Biochemist: The target is a DUF7079 domain-containing protein from Zooshikellaceae: MKKQQQEYYEIAWYSISELFLDTELKGLELKFIAKQLLQTPFTESELNEILIYDVAPVCYGNLLATTGVWEGFDKEWLFSEIQNNKSKNQKIFRLKCKLIKCFYGSALQSQWTIVLEKLRNLRSDCSIP

The starting antibody Fv, numbered sequentially along each chain, is: VH: QVQLQQSDAELVKPGASVKISCKASGYTSPFLIIHWAKQKPEQGLEWIGYILVENGLTKYNEKFKGKATLTADKSSSTAYMQLNSLTSEDSAVYFCKRVLSPHWGQGTTLTVSS VL: DIQMTQSPASLSVSVGETVTITCRASENINNKLAWYQQKQGKSPQLLVYAASRLADGVPSRFSGSGSGTQYSLKINSLQSEDFGSYYCQHTLSVPATFGGGTRLEIK

This is the structural model for those sequences.
Amino acid sequence: MKKQQQEYYEIAWYSISELFLDTELKGLELKFIAKQLLQTPFTESELNEILIYDVAPVCYGNLLATTGVWEGFDKEWLFSEIQNNKSKNQKIFRLKCKLIKCFYGSALQSQWTIVLEKLRNLRSDCSIP
Amino acid sequence: QVQLQQSDAELVKPGASVKISCKASGYTSPFLIIHWAKQKPEQGLEWIGYILVENGLTKYNEKFKGKATLTADKSSSTAYMQLNSLTSEDSAVYFCKRVLSPHWGQGTTLTVSS
Amino acid sequence: DIQMTQSPASLSVSVGETVTITCRASENINNKLAWYQQKQGKSPQLLVYAASRLADGVPSRFSGSGSGTQYSLKINSLQSEDFGSYYCQHTLSVPATFGGGTRLEIK
């Protein structure tokens, strides 16, 4: 049970982290991210929480250098850093995440909105009435 | 095709100001952070700062505070760098770099001479 | 942060020679290593990624190798256009740090 839930989080963590890579993401890449997220049972609200509190605090610094990671973050590093953050005082840490969101939020929000729209469409196509 | 097009080379006198432009085109993402860097002859790149084009938020290398001013025009996806009180030490090639892209601008050569 | 130690800092060689530039990471970077060339007045250009893969348009006289913490860029039969500065960068994690550079000059 905890192992399967962890695998879902790892899919979401890695897929969402791609928004922070120093490369151009277009419609096909955003749809691919949505297809990866389709493999998880998370609601859009849960995925927003994962972006804000799990992924962005680890990855947003990639936007602060002239040349950041562009070929994909190392999964072992990414998952380890996210887990390390979960051992911190969560009231203080989550406030920091909200401040970080103020930095990247409007800038990445359009890409994230597109991913969520594509995910929503994919889920509708898979639904059985 | 993502491209960063910088304005042409400038020859200016000491004490003047110059404004260098960097226009992003050929991409679909509205997210735009532009970094600026300086390269003096026979030296490596020196980071000046960045600007978020969307809202104008900036961060500067302390060395360039007062020398450089970063601005942007969201509607044209263009970032600007103004260099004030020019001296011969400001003669260099200046580059812009967009995040979420591997490509740099082509560089703008600034020559400050009497 | 992962530290990248690049050597030599400079190298004076003749056209036609073969050179090797090395880069050491402070920890295992799992072949997540890139090499860049920067000529005077030009922006950095990607040469090699994933330790050994040539970027598009890069001549086959360039090659990358290594694993773990030790990596090399080799340039066979140097051409006049190859002189300039070379940088390694790890691409494993944030921040993606660079080596100190190697300046390659005509003897």
């Amino acid at each position: 049970m905890k192992k399967q839930q962890q695998e879902y989080y790892e899919i979401a963590w890695y897929s969402i982290s791609e928004l922070f890579l120093d490369t151009e993401l277009k419609g096909l890449e955003l749809k691919f991210i949505a297809k990866q997220l389709l493999q998880t049972p998370f609601t859009e609200s849960e995925l927003n929480e994962i972006l804000i509190y799990d992924v962005a605090p680890v990855c947003y610094g990639n936007l602060l250098a002239t040349t950041g990671v562009w070929e994909g973050f190392d999964k072992e590093w990414l998952f380890s850093e996210i887990q390390n953050n979960k051992s911190k005082n969560q009231k203080i840490f989550r406030l920091k995440c909200k401040l970080i969101k103020c930095f990247y939020g409007s800038a990445l929000q359009s890409q994230w909105t597109i991913v969520l729209e594509k995910l929503r469409n994919l889920r509708s196509d898979c639904s059985i009435p | 095709q993502v491209q960063l097009q910088q304005s042409d080379a400038e020859l200016v006198k000491p004490g003047a100001s110059v404004k260098i432009s960097c226009k992003a085109s050929g991409y679909t993402s509205p997210f735009l952070i532009i970094h600026w860097a300086k390269q003096k002859p026979e030296q490596g790149l020196e980071w000046i700062g960045y600007i978020l084009v969307e809202n104008g938020l900036t961060k500067y290398n302390e060395k360039f505070k007062g020398k450089a001013t970063l601005t942007a025009d969201k509607s044209s996806s263009t970032a600007y760098m103004q260099l004030n009180s020019l001296t011969s030490e400001d003669s260099a090639v200046y580059f812009c770099k967009r995040v979420l892209s591997p490509h740099w601008g082509q560089g703008t050569t600034l020559t400050v001479s009497s | 942060d992962i530290q990248m130690t690049q050597s030599p800092a400079s190298l004076s060689v003749s056209v036609g020679e073969t050179v090797t530039i090395t880069c050491r990471a402070s920890e295992n970077i799992n072949n997540k290593l890139a090499w860049y060339q920067q000529k005077q007045g030009k922006s950095p250009q990607l040469l090699v990624y994933a330790a050994s893969r040539l970027a598009d348009g890069v001549p086959s006289r360039f090659s990358g190798s290594g694993s773990g913490t030790q990596y090399s860029l080799k340039i066979n039969s140097l051409q006049s256009e190859d002189f300039g500065s070379y940088y390694c960068q790890h691409t494993l994690s944030v921040p993606a740090t660079f080596g100190g550079g190697t300046r390659l000059e005509i003897k």

Structural biologist: All structures and outcomes here are computed predictions, and real binding may differ.

Biochemist: Which way does predicted binding move with VH Phe31→Met/Leu52→Pro?

Structural biologist: Sharply downward. In the starting design, our baseline, VH Phe31 rests against the target's Ala107, and VH Leu52 against its Phe103. Both hydrophobic contacts are altered at once, and the variant has no reliable placement, so neither mutation can be singled out.

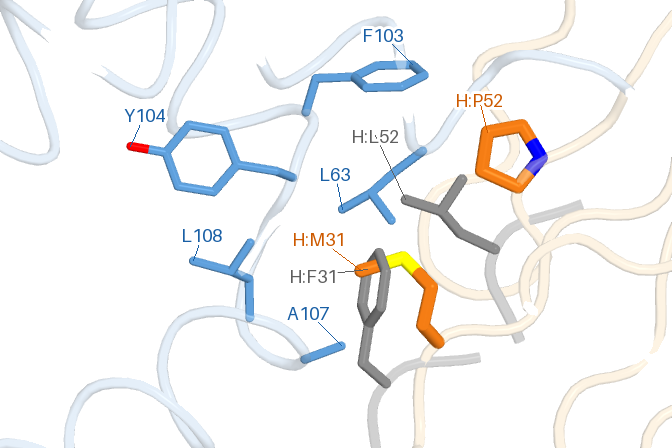
VH Phe31→Met/Leu52→Pro near target Phe103 and Ala107, with old side chains gray, new ones orange and target residues blue. The close-ups each come from a single predicted structure, whose polar contacts are dashed; a bond that most other predictions lack is treated as absent in the text.

Biochemist: Does VH Phe31→Met with VL Ala55→Leu/Thr91→Ser make the modelled binder stickier?

Structural biologist: No, far less sticky. VL Thr91 hydrogen-bonds to the target's Glu71, while VL Ala55 has no consistent contact. Serine keeps the hydroxyl, and with the variant's position uncertain, the contacts don't explain the drop.

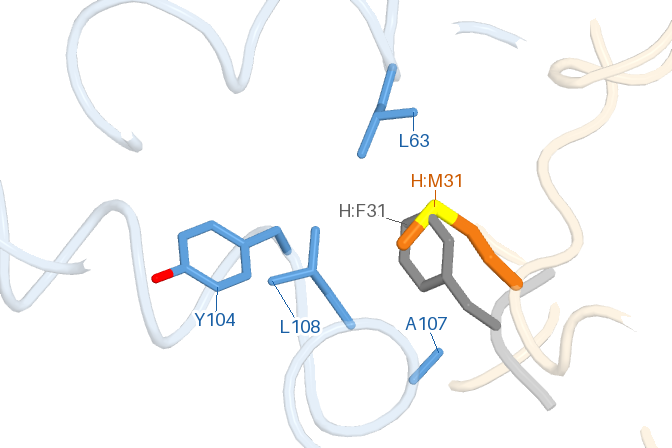
VH Phe31→Met near target Leu63, Tyr104, Ala107 and Leu108.

Biochemist: Would VH Leu57→Ile/Val99→Leu/Leu100→Thr be expected to outcompete the baseline?

Structural biologist: No, it would plausibly lose badly. VH Leu57 touches the target's Phe103, and VH Val99 and Leu100 cover its Leu63. Reshaping these side chains and making one polar may spoil the fit, though no dependable pose emerges.

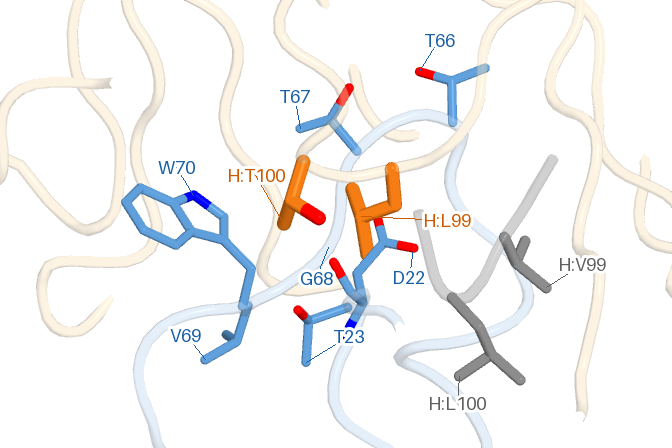
VH Val99→Leu/Leu100→Thr, overlaid on the baseline pose, near target Asp22, Thr23 and Thr66.

Biochemist: Is VH Tyr50→Asp/Lys97→Leu with VL Ala96→Leu predicted to bind worse?

Structural biologist: Yes, much worse, with no settled pose. VH Lys97 forms a salt bridge with the target's Asp22 and a hydrogen bond to its Thr66 backbone; leucine's side chain can do neither. Aspartate may also be unwelcome where VH Tyr50 meets the target's Leu64 and Phe103, and VL Leu96 could crowd its Gly68 and Val69.

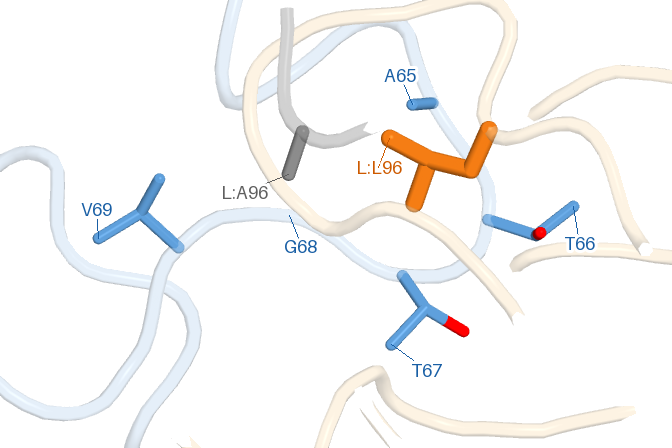
VL Ala96→Leu, overlaid on the baseline pose, near target Gly68 and Val69.

Biochemist: What direction does the prediction take for VH Phe31→Met/Leu32→Asn with VL Thr91→Ser?

Structural biologist: Upward, making this the new baseline. The binder shifts: VH Met31 reaches the target's Leu108 as well as Ala107, VL Ser91 leaves Glu71 for Ala65, and VH Thr28 and Ser29 gain hydrogen bonds to Glu24. VH Ile33 and His35 give up some contacts. Position 32 has no steady contact before or after, so any effect there is probably indirect. The other two mutations fared poorly alongside VL Ala55→Leu, so the combination seems to matter.

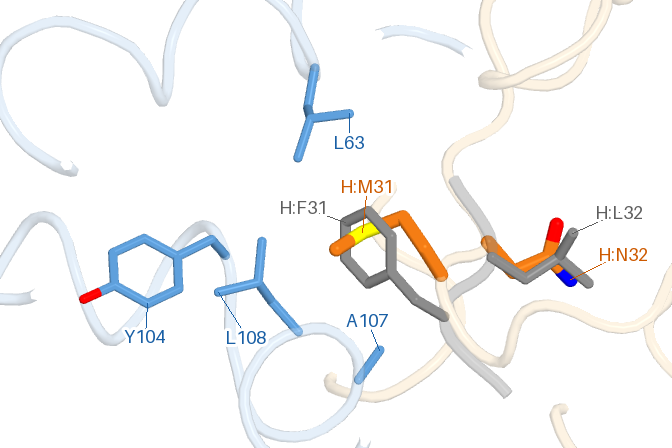
VH Phe31→Met/Leu32→Asn near target Ala107 and Leu108.

Biochemist: Should we expect VH Tyr50→Gln/Leu52→Phe to be stickier?

Structural biologist: No, much less sticky. VH Tyr50 lies against the target's Leu64, and VH Leu52 against its Phe103. Losing one ring and adding another nearby may disturb that packing, but the variant cannot be placed with confidence.

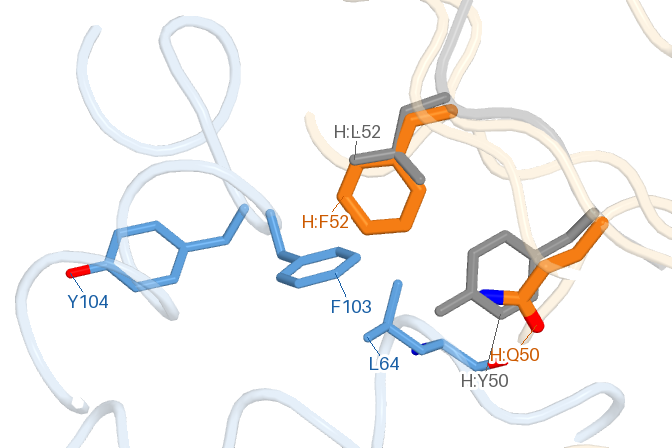
VH Tyr50→Gln/Leu52→Phe, overlaid on the baseline pose, near target Leu64 and Phe103.

Biochemist: Would VH Ile33→Arg/Lys97→Arg beat the baseline in the predictions?

Structural biologist: No, it falls far behind and finds no clear pose. VH Ile33 only grazes the target's Leu63 and Leu64, unpromising neighbors for a charge. Arginine at 97 stays positive, but its broader tip may not reproduce lysine's hydrogen bond to the target's Thr66 backbone.

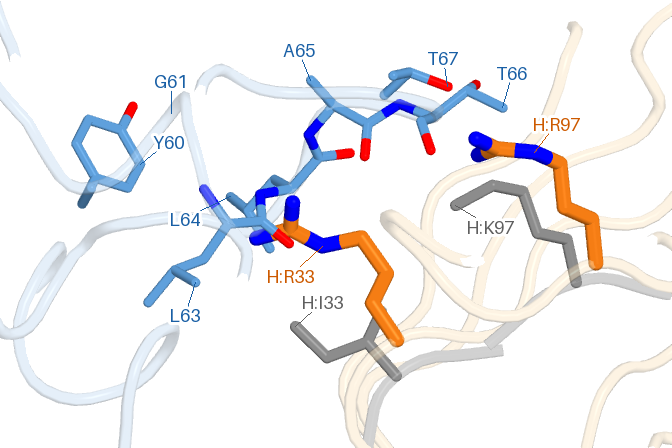
VH Ile33→Arg/Lys97→Arg, overlaid on the baseline pose, near target Leu63, Leu64 and Thr66.

Biochemist: Is modelled binding worse for VH Leu52→Ala/Leu100→Asn with VL Ala55→Leu?

Structural biologist: Yes, by a wide margin. VH Leu52 contacts the target's Phe103, VH Leu100 its Asp22 and Thr23, and VL Ala55 its Trp70. The variant's pose is unresolved, but this is another polar replacement at VH 100 in a losing combination, suggesting that position prefers hydrophobic bulk.

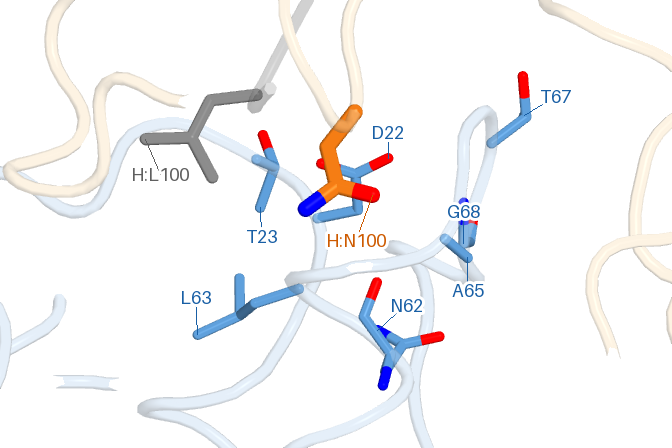
VH Leu100→Asn, overlaid on the baseline pose, near target Asp22, Thr23 and Leu63.

Biochemist: Where does predicted binding go with VH Thr28→Pro/Leu100→Lys and VL Tyr49→Pro?

Structural biologist: Steeply down, even though VH Lys100 adds hydrogen bonds to the target's backbone at Leu21 and Thr23. VH Pro28, lacking both hydroxyl and backbone NH, loses threonine's hydrogen bonds to the target's Glu24. In the framework, VL Tyr49 spans the target's Thr67, Val69 and Trp70, whereas proline touches only Trp70. The losses apparently outweigh the gains.

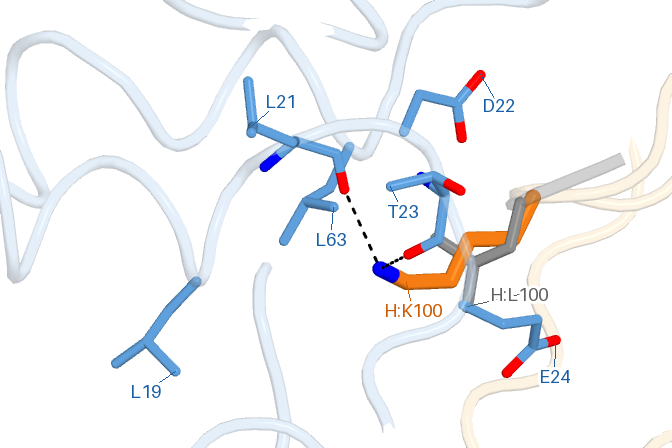
VH Leu100→Lys near target Leu21, Asp22, Thr23 and Glu24.

Biochemist: Is VH Leu52→Pro with VL Ala55→Leu/Leu92→Asp computed to be stickier?

Structural biologist: Yes, far stickier, and it becomes the baseline. The pose shifts again. VL Leu55 covers the target's Val69 as well as Trp70, and VL Asp92 hydrogen-bonds to its Tyr60, where leucine had no lasting contact. VH Lys97 regains the Asp22 salt bridge. VH Pro52 lets go of the target's Phe103, and VH His35 loses backbone bonds to Leu64 and Ala65. Both Pro52 and Leu55 appeared in losing variants, so their value probably depends on context.

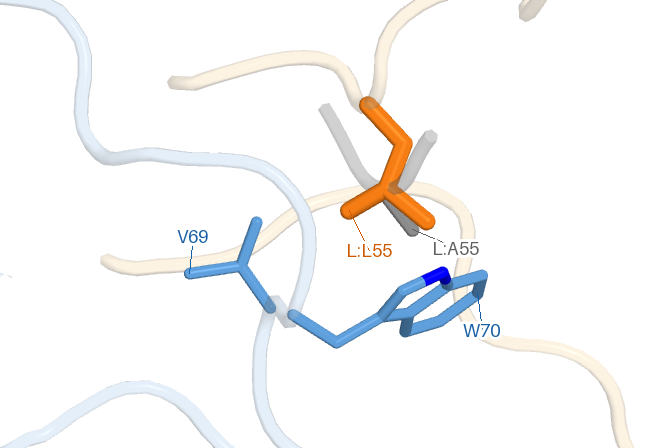
VL Ala55→Leu near target Val69 and Trp70, with the old binder overlaid on the new pose.

Biochemist: Would VH Ser29→Asn with VL Gln89→Arg/Ser91→Phe be expected to win against that baseline?

Structural biologist: No, it would plausibly lose heavily, and its placement is unreliable. VH Ser29 binds the target's Glu24, and VL Gln89 hydrogen-bonds to its Thr66. VL Ser91 now nestles among the target's Gly61, Leu64 and Ala65, bonding to the Gly61 backbone. Larger side chains may not fit so close to this loop.

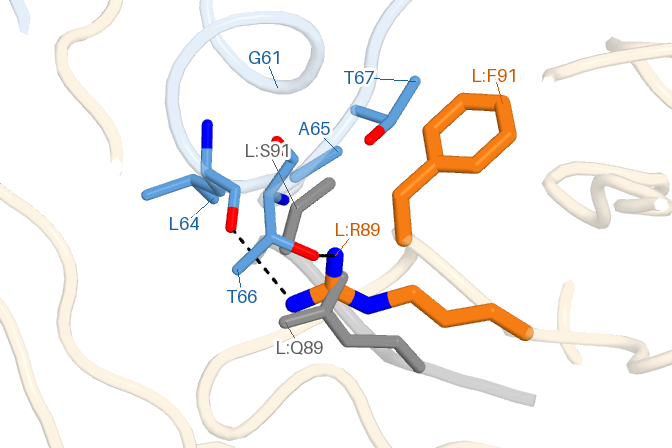
VL Gln89→Arg/Ser91→Phe near target Gly61, Leu64, Ala65 and Thr66.

Biochemist: Is VL Tyr49→Met/Ser91→His a worse binder in the model?

Structural biologist: Yes, far worse, without a trustworthy pose. VL Tyr49 now lies against the target's Val69, Phe73 and Trp77 and hydrogen-bonds to its Asp74 backbone. Methionine offers neither ring nor hydroxyl, and histidine again puts a ring in serine's small space. Either could be responsible.

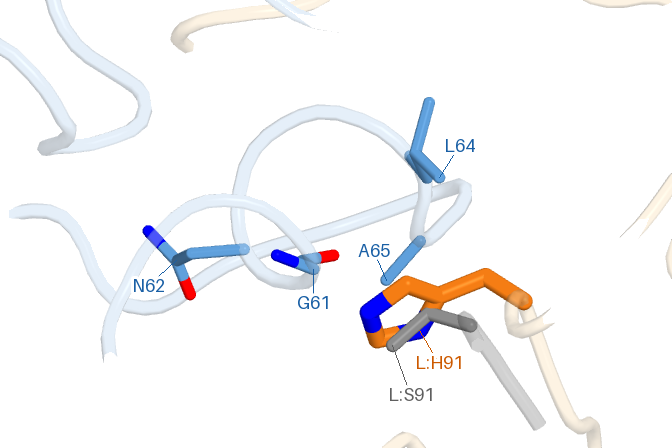
VL Ser91→His, overlaid on the baseline pose, near target Gly61, Leu64 and Ala65.

Biochemist: Which way does computed binding shift with VH Leu100→Phe and VL Arg53→Pro?

Structural biologist: It improves, so both mutations enter the baseline. VH Phe100 keeps leucine's backbone bonds to the target's Asp22 and Glu24 and its contact with Thr23, while also reaching Leu63 and Ala107. VL Pro53 still touches the target's Trp77 but forfeits arginine's salt bridge to Asp74. The wider hydrophobic contact is a plausible explanation, though the two mutations aren't separated.

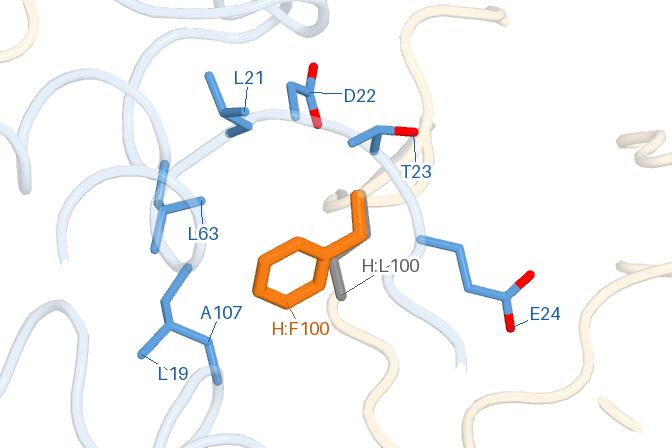
VH Leu100→Phe near target Thr23, Leu63 and Ala107.

Biochemist: Does VH Ser101→Gly with VL Asn30→Asp/Asp56→Glu raise predicted stickiness?

Structural biologist: No, it is about equally sticky, so the baseline stays. VH 101 binds the target's Asp22 through its backbone, which glycine preserves. VL Asp30 gains salt bridges to the target's Lys88 and Lys96, where asparagine only brushed Lys96, and VL Glu56 eases a like-charge encounter with its Glu71. The contacts don't explain why no benefit follows.

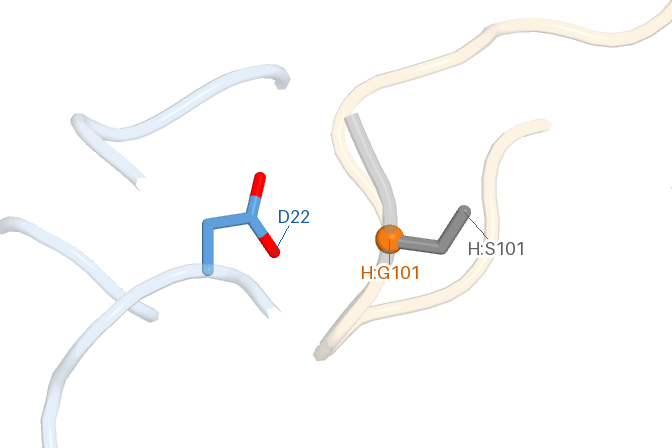
VH Ser101→Gly beside target Asp22.

Biochemist: Which design comes out best overall?

Structural biologist: The one carrying VH Phe31→Met/Leu32→Asn/Leu52→Pro/Leu100→Phe and VL Arg53→Pro/Ala55→Leu/Thr91→Ser/Leu92→Asp. It is predicted to bind far better than the start, with a confidently modelled interface: VH: QVQLQQSDAELVKPGASVKISCKASGYTSPMNIIHWAKQKPEQGLEWIGYIPVENGLTKYNEKFKGKATLTADKSSSTAYMQLNSLTSEDSAVYFCKRVFSPHWGQGTTLTVSS VL: DIQMTQSPASLSVSVGETVTITCRASENINNKLAWYQQKQGKSPQLLVYAASPLLDGVPSRFSGSGSGTQYSLKINSLQSEDFGSYYCQHSDSVPATFGGGTRLEIK

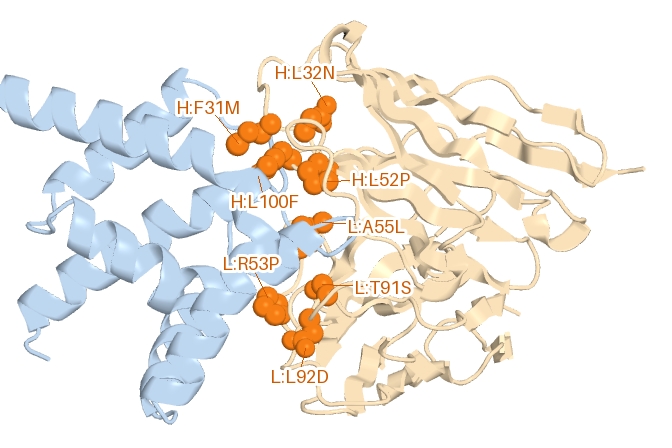
The whole final complex, target pale blue and binder pale orange, with side chains that differ from the start as orange spheres.

Biochemist: So what does this target want from a binder?

Structural biologist: The predictions favor hydrogen bonds along its Asp22–Glu24 loop, supplied by VH Thr28, Ser29 and the backbone at 100 and 101, with VH Lys97 bridging to Asp22. A large hydrophobic residue at VH 100 suits its Leu63 and Ala107.

Its stretch from Tyr60 to Thr67 favors closely fitting polar partners: VL Asp92, Gln89, Tyr36 and a small Ser91. Its Val69, Trp70, Phe73 and Trp77 favor aromatic or aliphatic cover from VL Tyr49 and Leu55.

The predictions argue against rings at VL 91, polar side chains at VH 100, and replacing VH Lys97 or VL Tyr49, while extra salt bridges alone promise little. Every variant combines mutations, so these preferences are inferences that may hold only in the right context.